Biochemist: Which surface of the target does this nanobody cover?

Structural biologist: It sits on bacterial ribonuclease HII, across two helical stretches, a neighboring strand and nearby loops, a surface mixing hydrophobic and charged side chains. The structures here are predictions, and every effect on binding is computed from them rather than measured.

Biochemist: The target sequence is: MPDTRANFPADMLVFENQAMLGGYKIIAGVDEAGRGPLAGPVVSAAVVLPENFDIPGINDSKKLSEKKRAALFPVIQSQAIAFGIGIADHGEIDRINILQASLLSMKRAVDDLGLIPDYLLIDGKFTIDSNIDQRPVIKGDTLSLSIAAASILAKVTRDRIMTDLDLQYPEYEFKRHKGYPTKAHKQAILTHGPCPIHRKSFKGVKDI

The starting nanobody is: EVQLVESGGGLVQAGGSLRLSCVASGITSGLFGVAWYRQPPGNERDWVATIYYDYPLQADSVKGRFTVSRDNAKNTLYLQMNSLEPEDTATYYCWDRFNDIWGQGTLVTVSS

The two are predicted to dock like this:
């Protein structure tokens, strides 16, 4: 018989199950959105899922359309045991760099859960400043269901913040590119200069 | 069902302060994406402020004078308005963009 834990498309619980076999009971998946943009905050989410979690179509937030991610957001919030959001703004990014700001936002998301997990599954290759046992998972948003849920919450939250920042700084069209370095965004920076939420330490902003 | 109820409006002299409250019911995920808007007499509704967790956003016209905050335990969004000017006279609304729900509004009148 095939092993149902052998990475079939519907079973992204291998890392969560390994943690439970290791004696952990409250496992949080953690992911960030917004390391690459030239503007706005980095946003992280932490999610604790129930054992019988079943949301069809949840996978890597980058593969889902914006409409599909927005539809999954409230479903994840209602079905998760807990979730938390953490944010590091553009000023913090400029002061401590993007890697450290991302890790700080992840710590803030874990602190926002409203409960204390005993294990963290963190997308990427770094751990956060916490005494909680943790496992970095490279491409974890494609391998871990709790990280995939966190990636959706982080991405939707950040996209909505950028849509509101578009109201303040409409010259840059943040609602379309979310601050990423598209041709349109780079041209707007050349035409208008950087605005207050641009990451002044980033290439493409500091060189203008 | 989601409902939003604003309160705290009234008549105030220029330079004064008011604190508005927006109490939400039927929301289980907090006040995510709920924003303050205002409609001056005879004009369209203008965005005033939104708070995403601990990340506040404010329109330039009120920056430094208005502060948005939230208390998720009470499902309440606040707008602290200081140094009020006659141009701030408006009906103030909270809006849940994702459910497309507006409150009934609370009138703020700033006399010179």
């Amino acid at each position: 018989m095939p092993d149902t834990r052998a990475n079939f498309p519907a079973d992204m619980l291998v890392f969560e199950n390994q943690a439970m076999l290791g004696g952990y009971k409250i496992i949080a998946g953690v992911d960030e959105a917004g390391r690459g943009p030239l503007a706005g905050p980095v946003v992280s989410a932490a999610v604790v899922l129930p054992e019988n979690f079943d949301i069809p179509g949840i996978n890597d937030s980058k593969k889902l359309s914006e409409k599909k991610r927005a539809a999954l957001f409230p479903v994840i919030q209602s079905q998760a045991i807990a979730f938390g959001i953490g944010i590091a703004d553009h000023g913090e990014i400029d002061r401590i760099n993007i890697l450290q700001a991302s890790l700080l936002s992840m710590k803030r998301a874990v602190d926002d859960l409203g409960l204390i997990p005993d294990y963290l599954l963190i997308d990427g290759k770094f751990t956060i400043d916490s005494n909680i046992d943790q496992r970095p998972v490279i491409k974890g948003d494609t391998l871990s269901l709790s990280i995939a849920a966190a990636s959706i919450l982080a991405k939707v939250t950040r996209d909505r913040i950028m849509t509101d920042l578009d109201l303040q700084y409409p010259e840059y069209e943040f609602k379309r590119h979310k601050g990423y370095p598209t041709k349109a965004h780079k041209q707007a920076i050349l035409t208008h200069g950087p605005c207050p939420i641009h990451r002044k330490s980033f290439k493409g902003v500091k060189d203008i | 069902e989601v409902q939003l109820v604003e309160s705290g409006g009234g008549l105030v002299q220029a330079g004064g302060s008011l604190r508005l409250s927006c109490v939400a019911s039927g929301i289980t995920s907090g006040l995510f994406g709920v924003a303050w808007y205002r409609q001056p007499p005879g004009n369209e509704r203008d965005w005033v402020a939104t708070i995403y967790y601990d990340y506040p956003l404010q329109a330039d016209s009120v920056k430094g004078r208005f502060t948005v905050s939230r208390d998720n335990a009470k499902n309440t969004l606040y707008l602290q308005m200081n140094s009020l000017e006659p141009e701030d006279t408006a009906t103030y609304y909270c809006w849940d963009r994702f459910n497309d729900i507006w409150g009934q509004g609370t009138l703020v009148t700033v006399s010179s």

Numbering runs sequentially along each chain, without an antibody scheme. What happens in the first trial, Q to Y at position 58 in the binder's CDR2?

Structural biologist: It ranks about the same, so the starting design stays. Either residue hydrogen-bonds to target Q168 through its backbone, which probably explains why the side chain matters little.

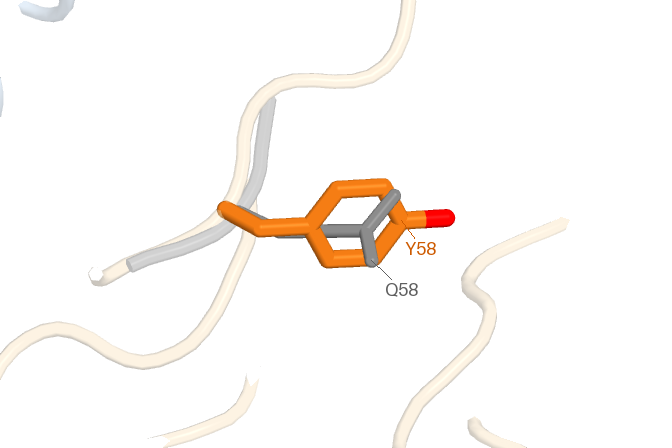
Q to Y at position 58, with the old side chain gray and the new one orange; target residues, blue in these close-ups, are too distant to appear. Each close-up shows one of several predicted models, with close polar atoms joined by dashes; some don't hold up in repeat predictions, and the text doesn't count them.

Biochemist: And Y to W at position 53, also in CDR2?

Structural biologist: That is predicted to bind better and becomes the best design so far. The tyrosine only grazes target I85 and D112. Tryptophan rests against target I85 and T157 and hydrogen-bonds to D112, while binder Y52 and R97 gain hydrogen bonds to target R160. The larger ring seems to suit a site offering both nonpolar surface and a carboxylate for its NH.

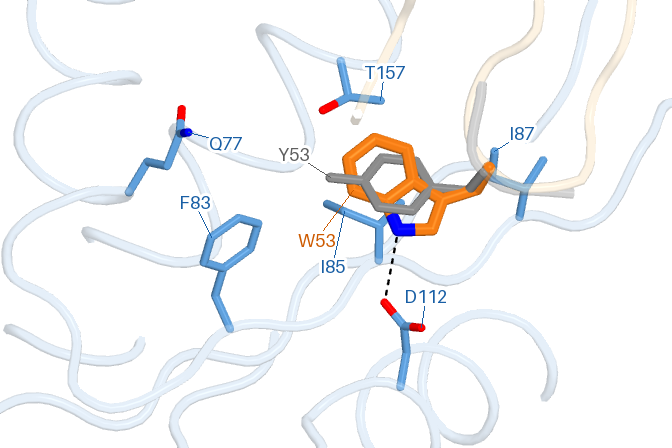
Y to W at position 53, among target Q77, F83, I85, I87, D112 and T157.

Biochemist: With W53 in place, what about Y to F at position 55 together with R to N at position 97 in CDR3?

Structural biologist: Computed binding goes down sharply. F55 keeps the tyrosine's contacts with target P41, I87, D89 and I161. N97 loses the arginine's salt bridge to target D164 and its backbone hydrogen bond to R160. This trial alone cannot divide the blame between the edits.

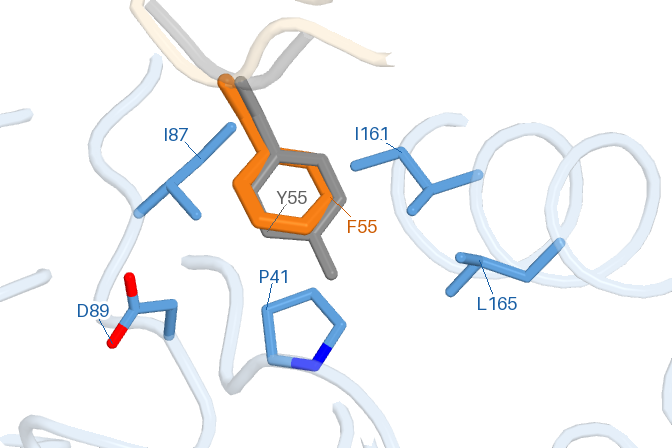
Y to F at position 55, near target P41, I87, D89, I161 and L165.

Biochemist: How does S to F at position 29, in CDR1, fare?

Structural biologist: It ranks worse. The serine lightly brushes target Q77 and F83, whereas the phenylalanine finds no stable partner, and binder F98 loses contact with target T157. In this setting, the added bulk apparently buys no packing.

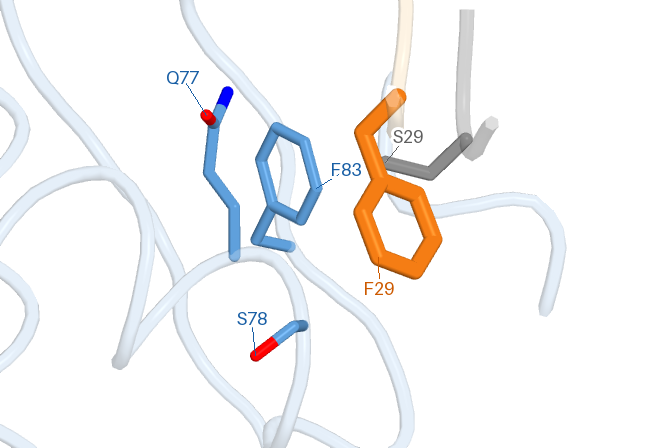
S to F at position 29, beside target Q77, S78 and F83.

Biochemist: What about Y to F at position 55 by itself?

Structural biologist: It is predicted to bind far worse. The ring still lies against target P41, I87, D89 and I161, so the contacts don't explain the drop. Only the hydroxyl is missing, which suggests that it matters, although no hydrogen bond is identified for it.

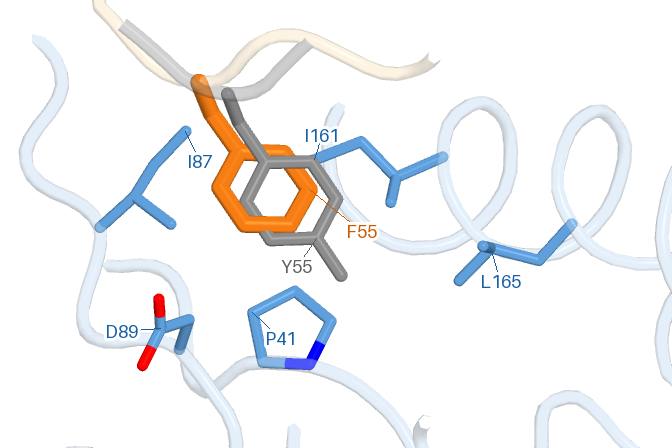
Y to F at position 55 as a single edit, with target P41, I87, D89, I161 and L165.

Biochemist: Suppose we combine Y to G at position 52 with L to F at position 57, both in CDR2?

Structural biologist: The pair ranks far worse, and the nanobody can no longer be placed reliably. Beforehand, binder Y52 lies against target R160, I161 and D164, hydrogen-bonding to D164 and the R160 backbone, while binder L57 touches D164 and L165. Glycine removes a well-connected ring and phenylalanine adds bulk, so either could contribute.

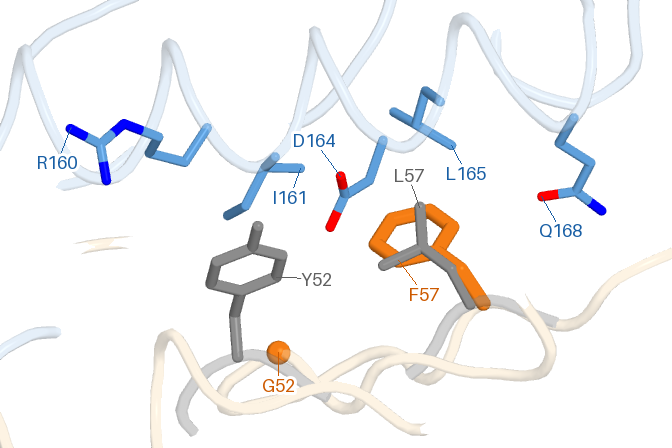
Y to G at position 52 and L to F at position 57, laid onto the earlier pose near target R160, I161, D164, L165 and Q168.

Biochemist: And R to D at position 97?

Structural biologist: The charge reversal is predicted to destabilize the complex greatly. Aspartate forms a salt bridge with target R160, but the bridge to D164 and the backbone hydrogen bond to R160 disappear. Binder W53 and F98 also lose touch with target T157. Salt bridges seem not to be interchangeable here.

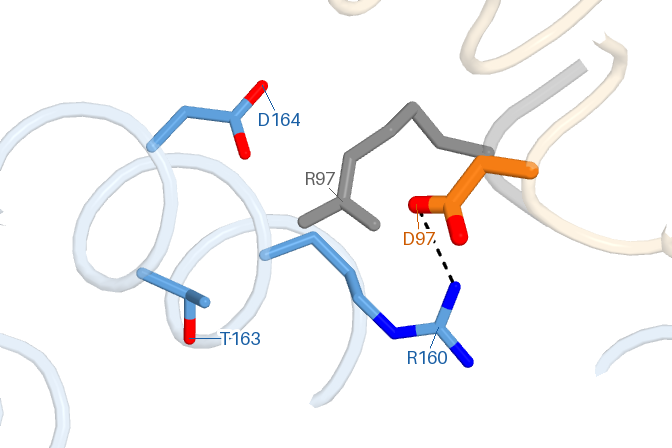
R to D at position 97, near target R160, T163 and D164.

Biochemist: What does R to L at position 97 do?

Structural biologist: Computed binding falls steeply, and the prediction settles on no trustworthy arrangement. Leucine cannot pair with target D164. Since asparagine and aspartate cannot either, I infer that this position needs arginine's reach and positive charge.

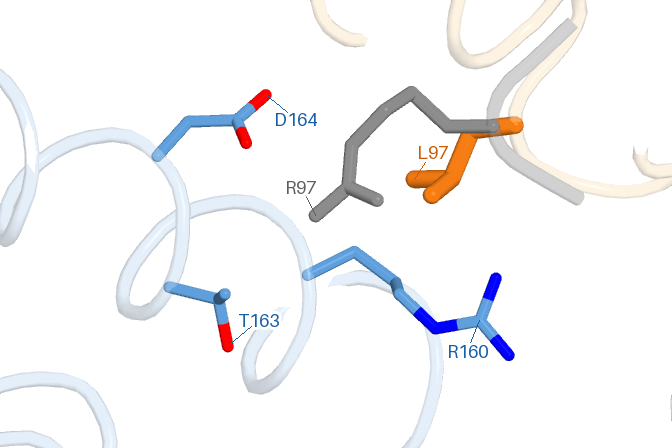
R to L at position 97, laid onto the earlier pose beside target R160, T163 and D164.

Biochemist: How about Y to H at position 55?

Structural biologist: It ranks far worse, with the binding mode too uncertain to read new contacts. Histidine is smaller and more polar than the tyrosine lying against target P41, I87, D89 and I161. Together with the phenylalanine result, this suggests that the site wants both the full ring and its hydroxyl.

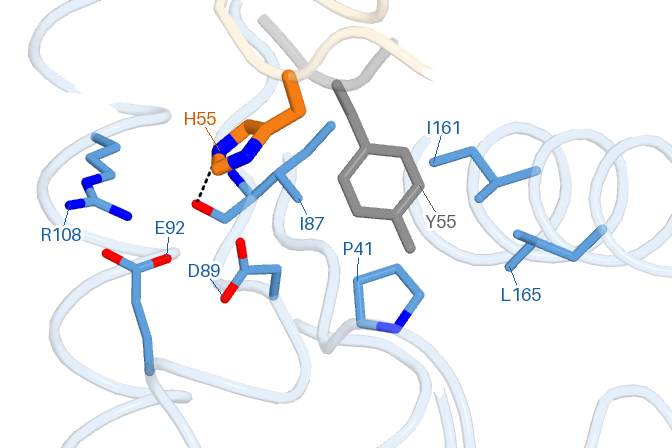
Y to H at position 55, with target P41, I87, D89, I161 and L165 among the residues drawn.

Biochemist: Then W to Q at position 53, along with N to R at position 99 in CDR3?

Structural biologist: That is predicted to bind worse. Glutamine keeps a hydrogen bond to target D112 and adds one to the I85 backbone, but gives up the ring's packing against I85 and T157. Position 99 only skims target Q77 either way. Lost packing is a plausible cause, though the edits aren't separated.

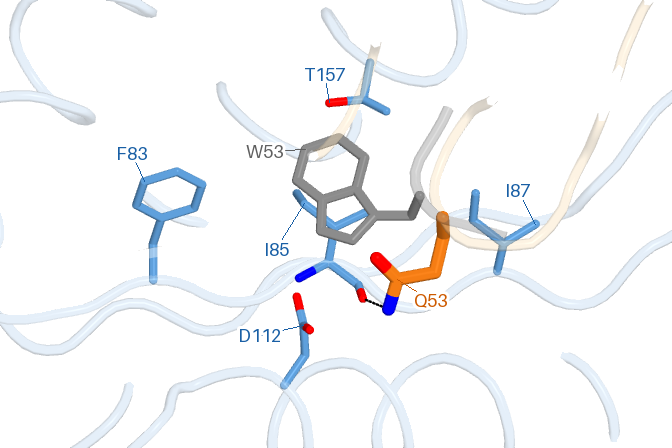
W to Q at position 53, among target F83, I85, I87, D112 and T157.

Biochemist: What happens with Y to L at position 52?

Structural biologist: Computed binding goes down a long way, and no dependable pose emerges. Leucine is hydrophobic but has neither a flat ring nor a hydroxyl. The tyrosine probably needs these to fit against target R160 and I161 while hydrogen-bonding to D164.

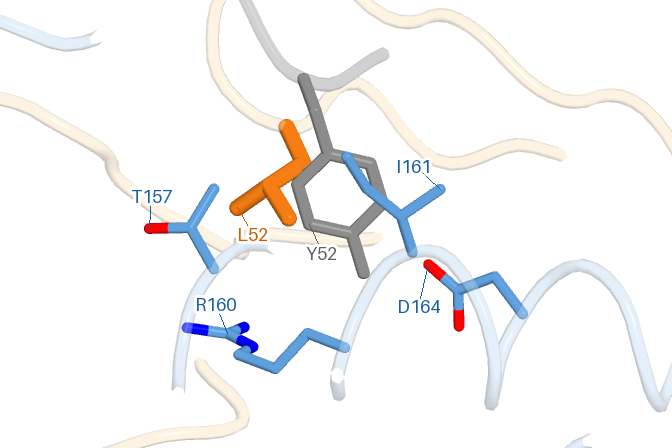
Y to L at position 52, near target T157, R160, I161 and D164.

Biochemist: And W to Y at position 53, paired with N to G at position 99?

Structural biologist: It ranks worse, so the best design so far still carries only the W53 edit. Tyrosine touches target D112 but loses the hydrogen bond to it and the packing with I85 and T157. Glycine loses a faint contact with target Q77. This agrees with the earlier preference for tryptophan, although G99 may contribute.

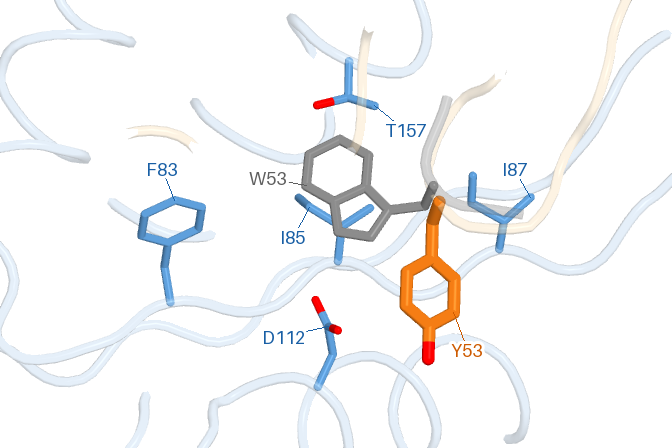
W to Y at position 53, with target F83, I85, I87, D112 and T157.

Biochemist: What about S to N at position 29?

Structural biologist: Computed binding is essentially unchanged, and the edit is not kept. Asparagine hydrogen-bonds to the backbone of target Q77 and leans on F83, both of which serine only brushes. Extra contacts need not bring a predicted gain.

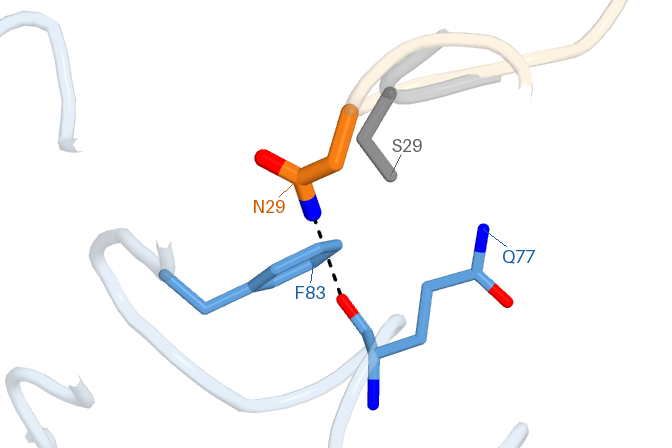
S to N at position 29, beside target Q77 and F83.

Biochemist: How does F to V at position 32, in CDR1, turn out?

Structural biologist: It is predicted to stabilize the complex and joins W53 in the best design so far. The phenylalanine contacts target Q77 and F83, whereas valine nestles among F73, F83 and I85, an entirely hydrophobic set. Binder I27 now reaches target Q77, and binder S29 and G30 hydrogen-bond to it, although W53 loses T157. The smaller side chain may let the loop settle closer.

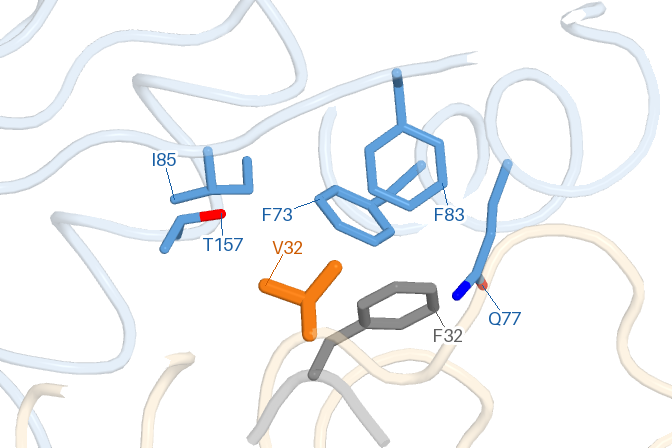
F to V at position 32, among target F73, Q77, F83, I85 and T157.

Biochemist: From there, what about Y to H at position 52 with F to G at position 98 in CDR3?

Structural biologist: The combination is predicted to bind far worse. Histidine keeps contact with target R160 and I161 and a hydrogen bond to D164, but loses the one to the R160 backbone. Binder F98 covers target F73, V156, T157 and R160, while glycine scarcely reaches R160. The new CDR1 hydrogen bonds vanish too. Either edit could account for the drop.

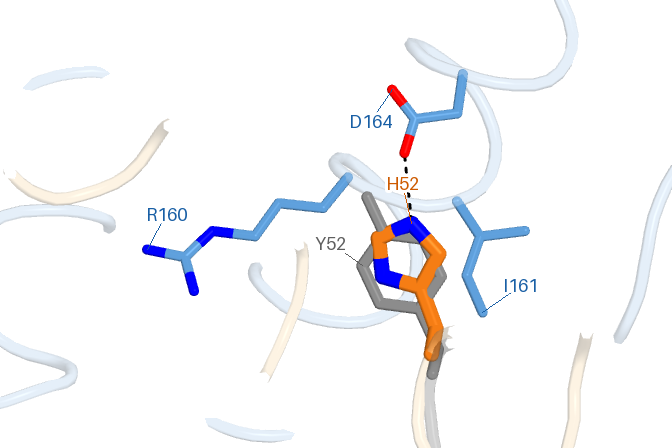
Y to H at position 52, near target R160, I161 and D164.

Biochemist: And S to F at position 29 with G to K at position 30?

Structural biologist: Computed binding goes up, and both edits are kept. The two positions give up their hydrogen bonds to target Q77, but F29 now lies across Q77, S78 and F83, while K30 only grazes Q77 and F83. Binder W53 gains contact with target G84 and a hydrogen bond to the I85 backbone. F29 ranks worse in its earlier trial, so V32, K30 or both may help position its ring.

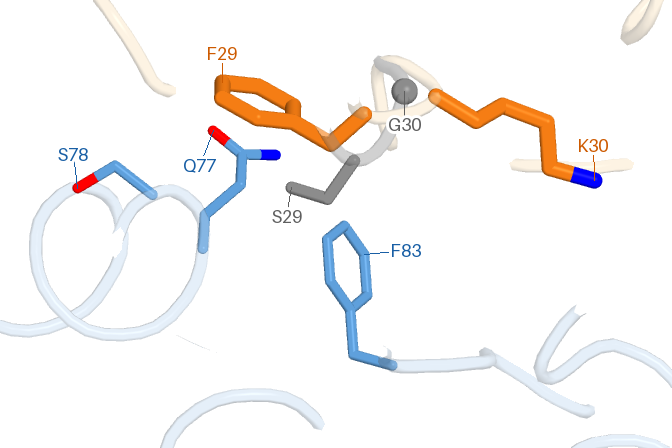
S to F at position 29 and G to K at position 30, beside target Q77, S78 and F83.

Biochemist: Which design is best overall?

Structural biologist: The one carrying F29, K30, V32 and W53. It ranks far better than the start, and its interface is confidently predicted. Its sequence is: EVQLVESGGGLVQAGGSLRLSCVASGITFKLVGVAWYRQPPGNERDWVATIYWDYPLQADSVKGRFTVSRDNAKNTLYLQMNSLEPEDTATYYCWDRFNDIWGQGTLVTVSS

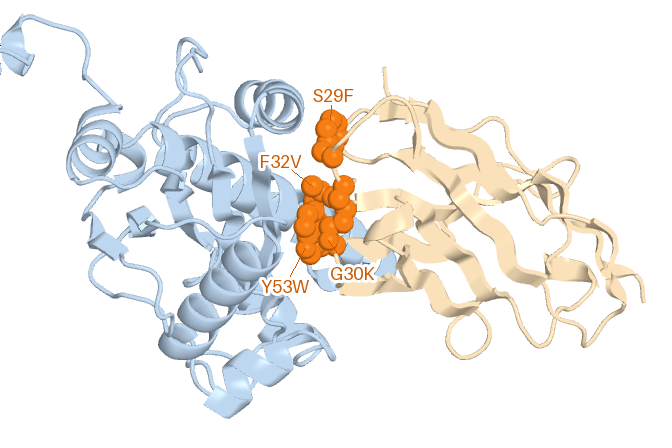
The whole final complex, with the target pale blue, the binder pale orange and the side chains that differ from the start as orange spheres.

Biochemist: So what does this target want from a binder?

Structural biologist: The predictions favor binder Y52 and R97 engaging target R160 and D164, and Y55, hydroxyl included, over target P41, I87, D89 and I161. At binder position 53 they favor tryptophan, combining packing along the target strand with a hydrogen bond to D112. The patch around target F73, F83 and I85 suits a compact valine at binder position 32, with F98 covering the adjoining helical surface, though F98 is never tested alone. F29 is favored only in the design that also has K30 and V32, and position 58 tolerates either side chain tried.

The predictions argue against removing or reversing the charge at binder position 97, replacing either key tyrosine even with a similar ring, or giving up aromatic packing at position 53 for hydrogen bonds alone.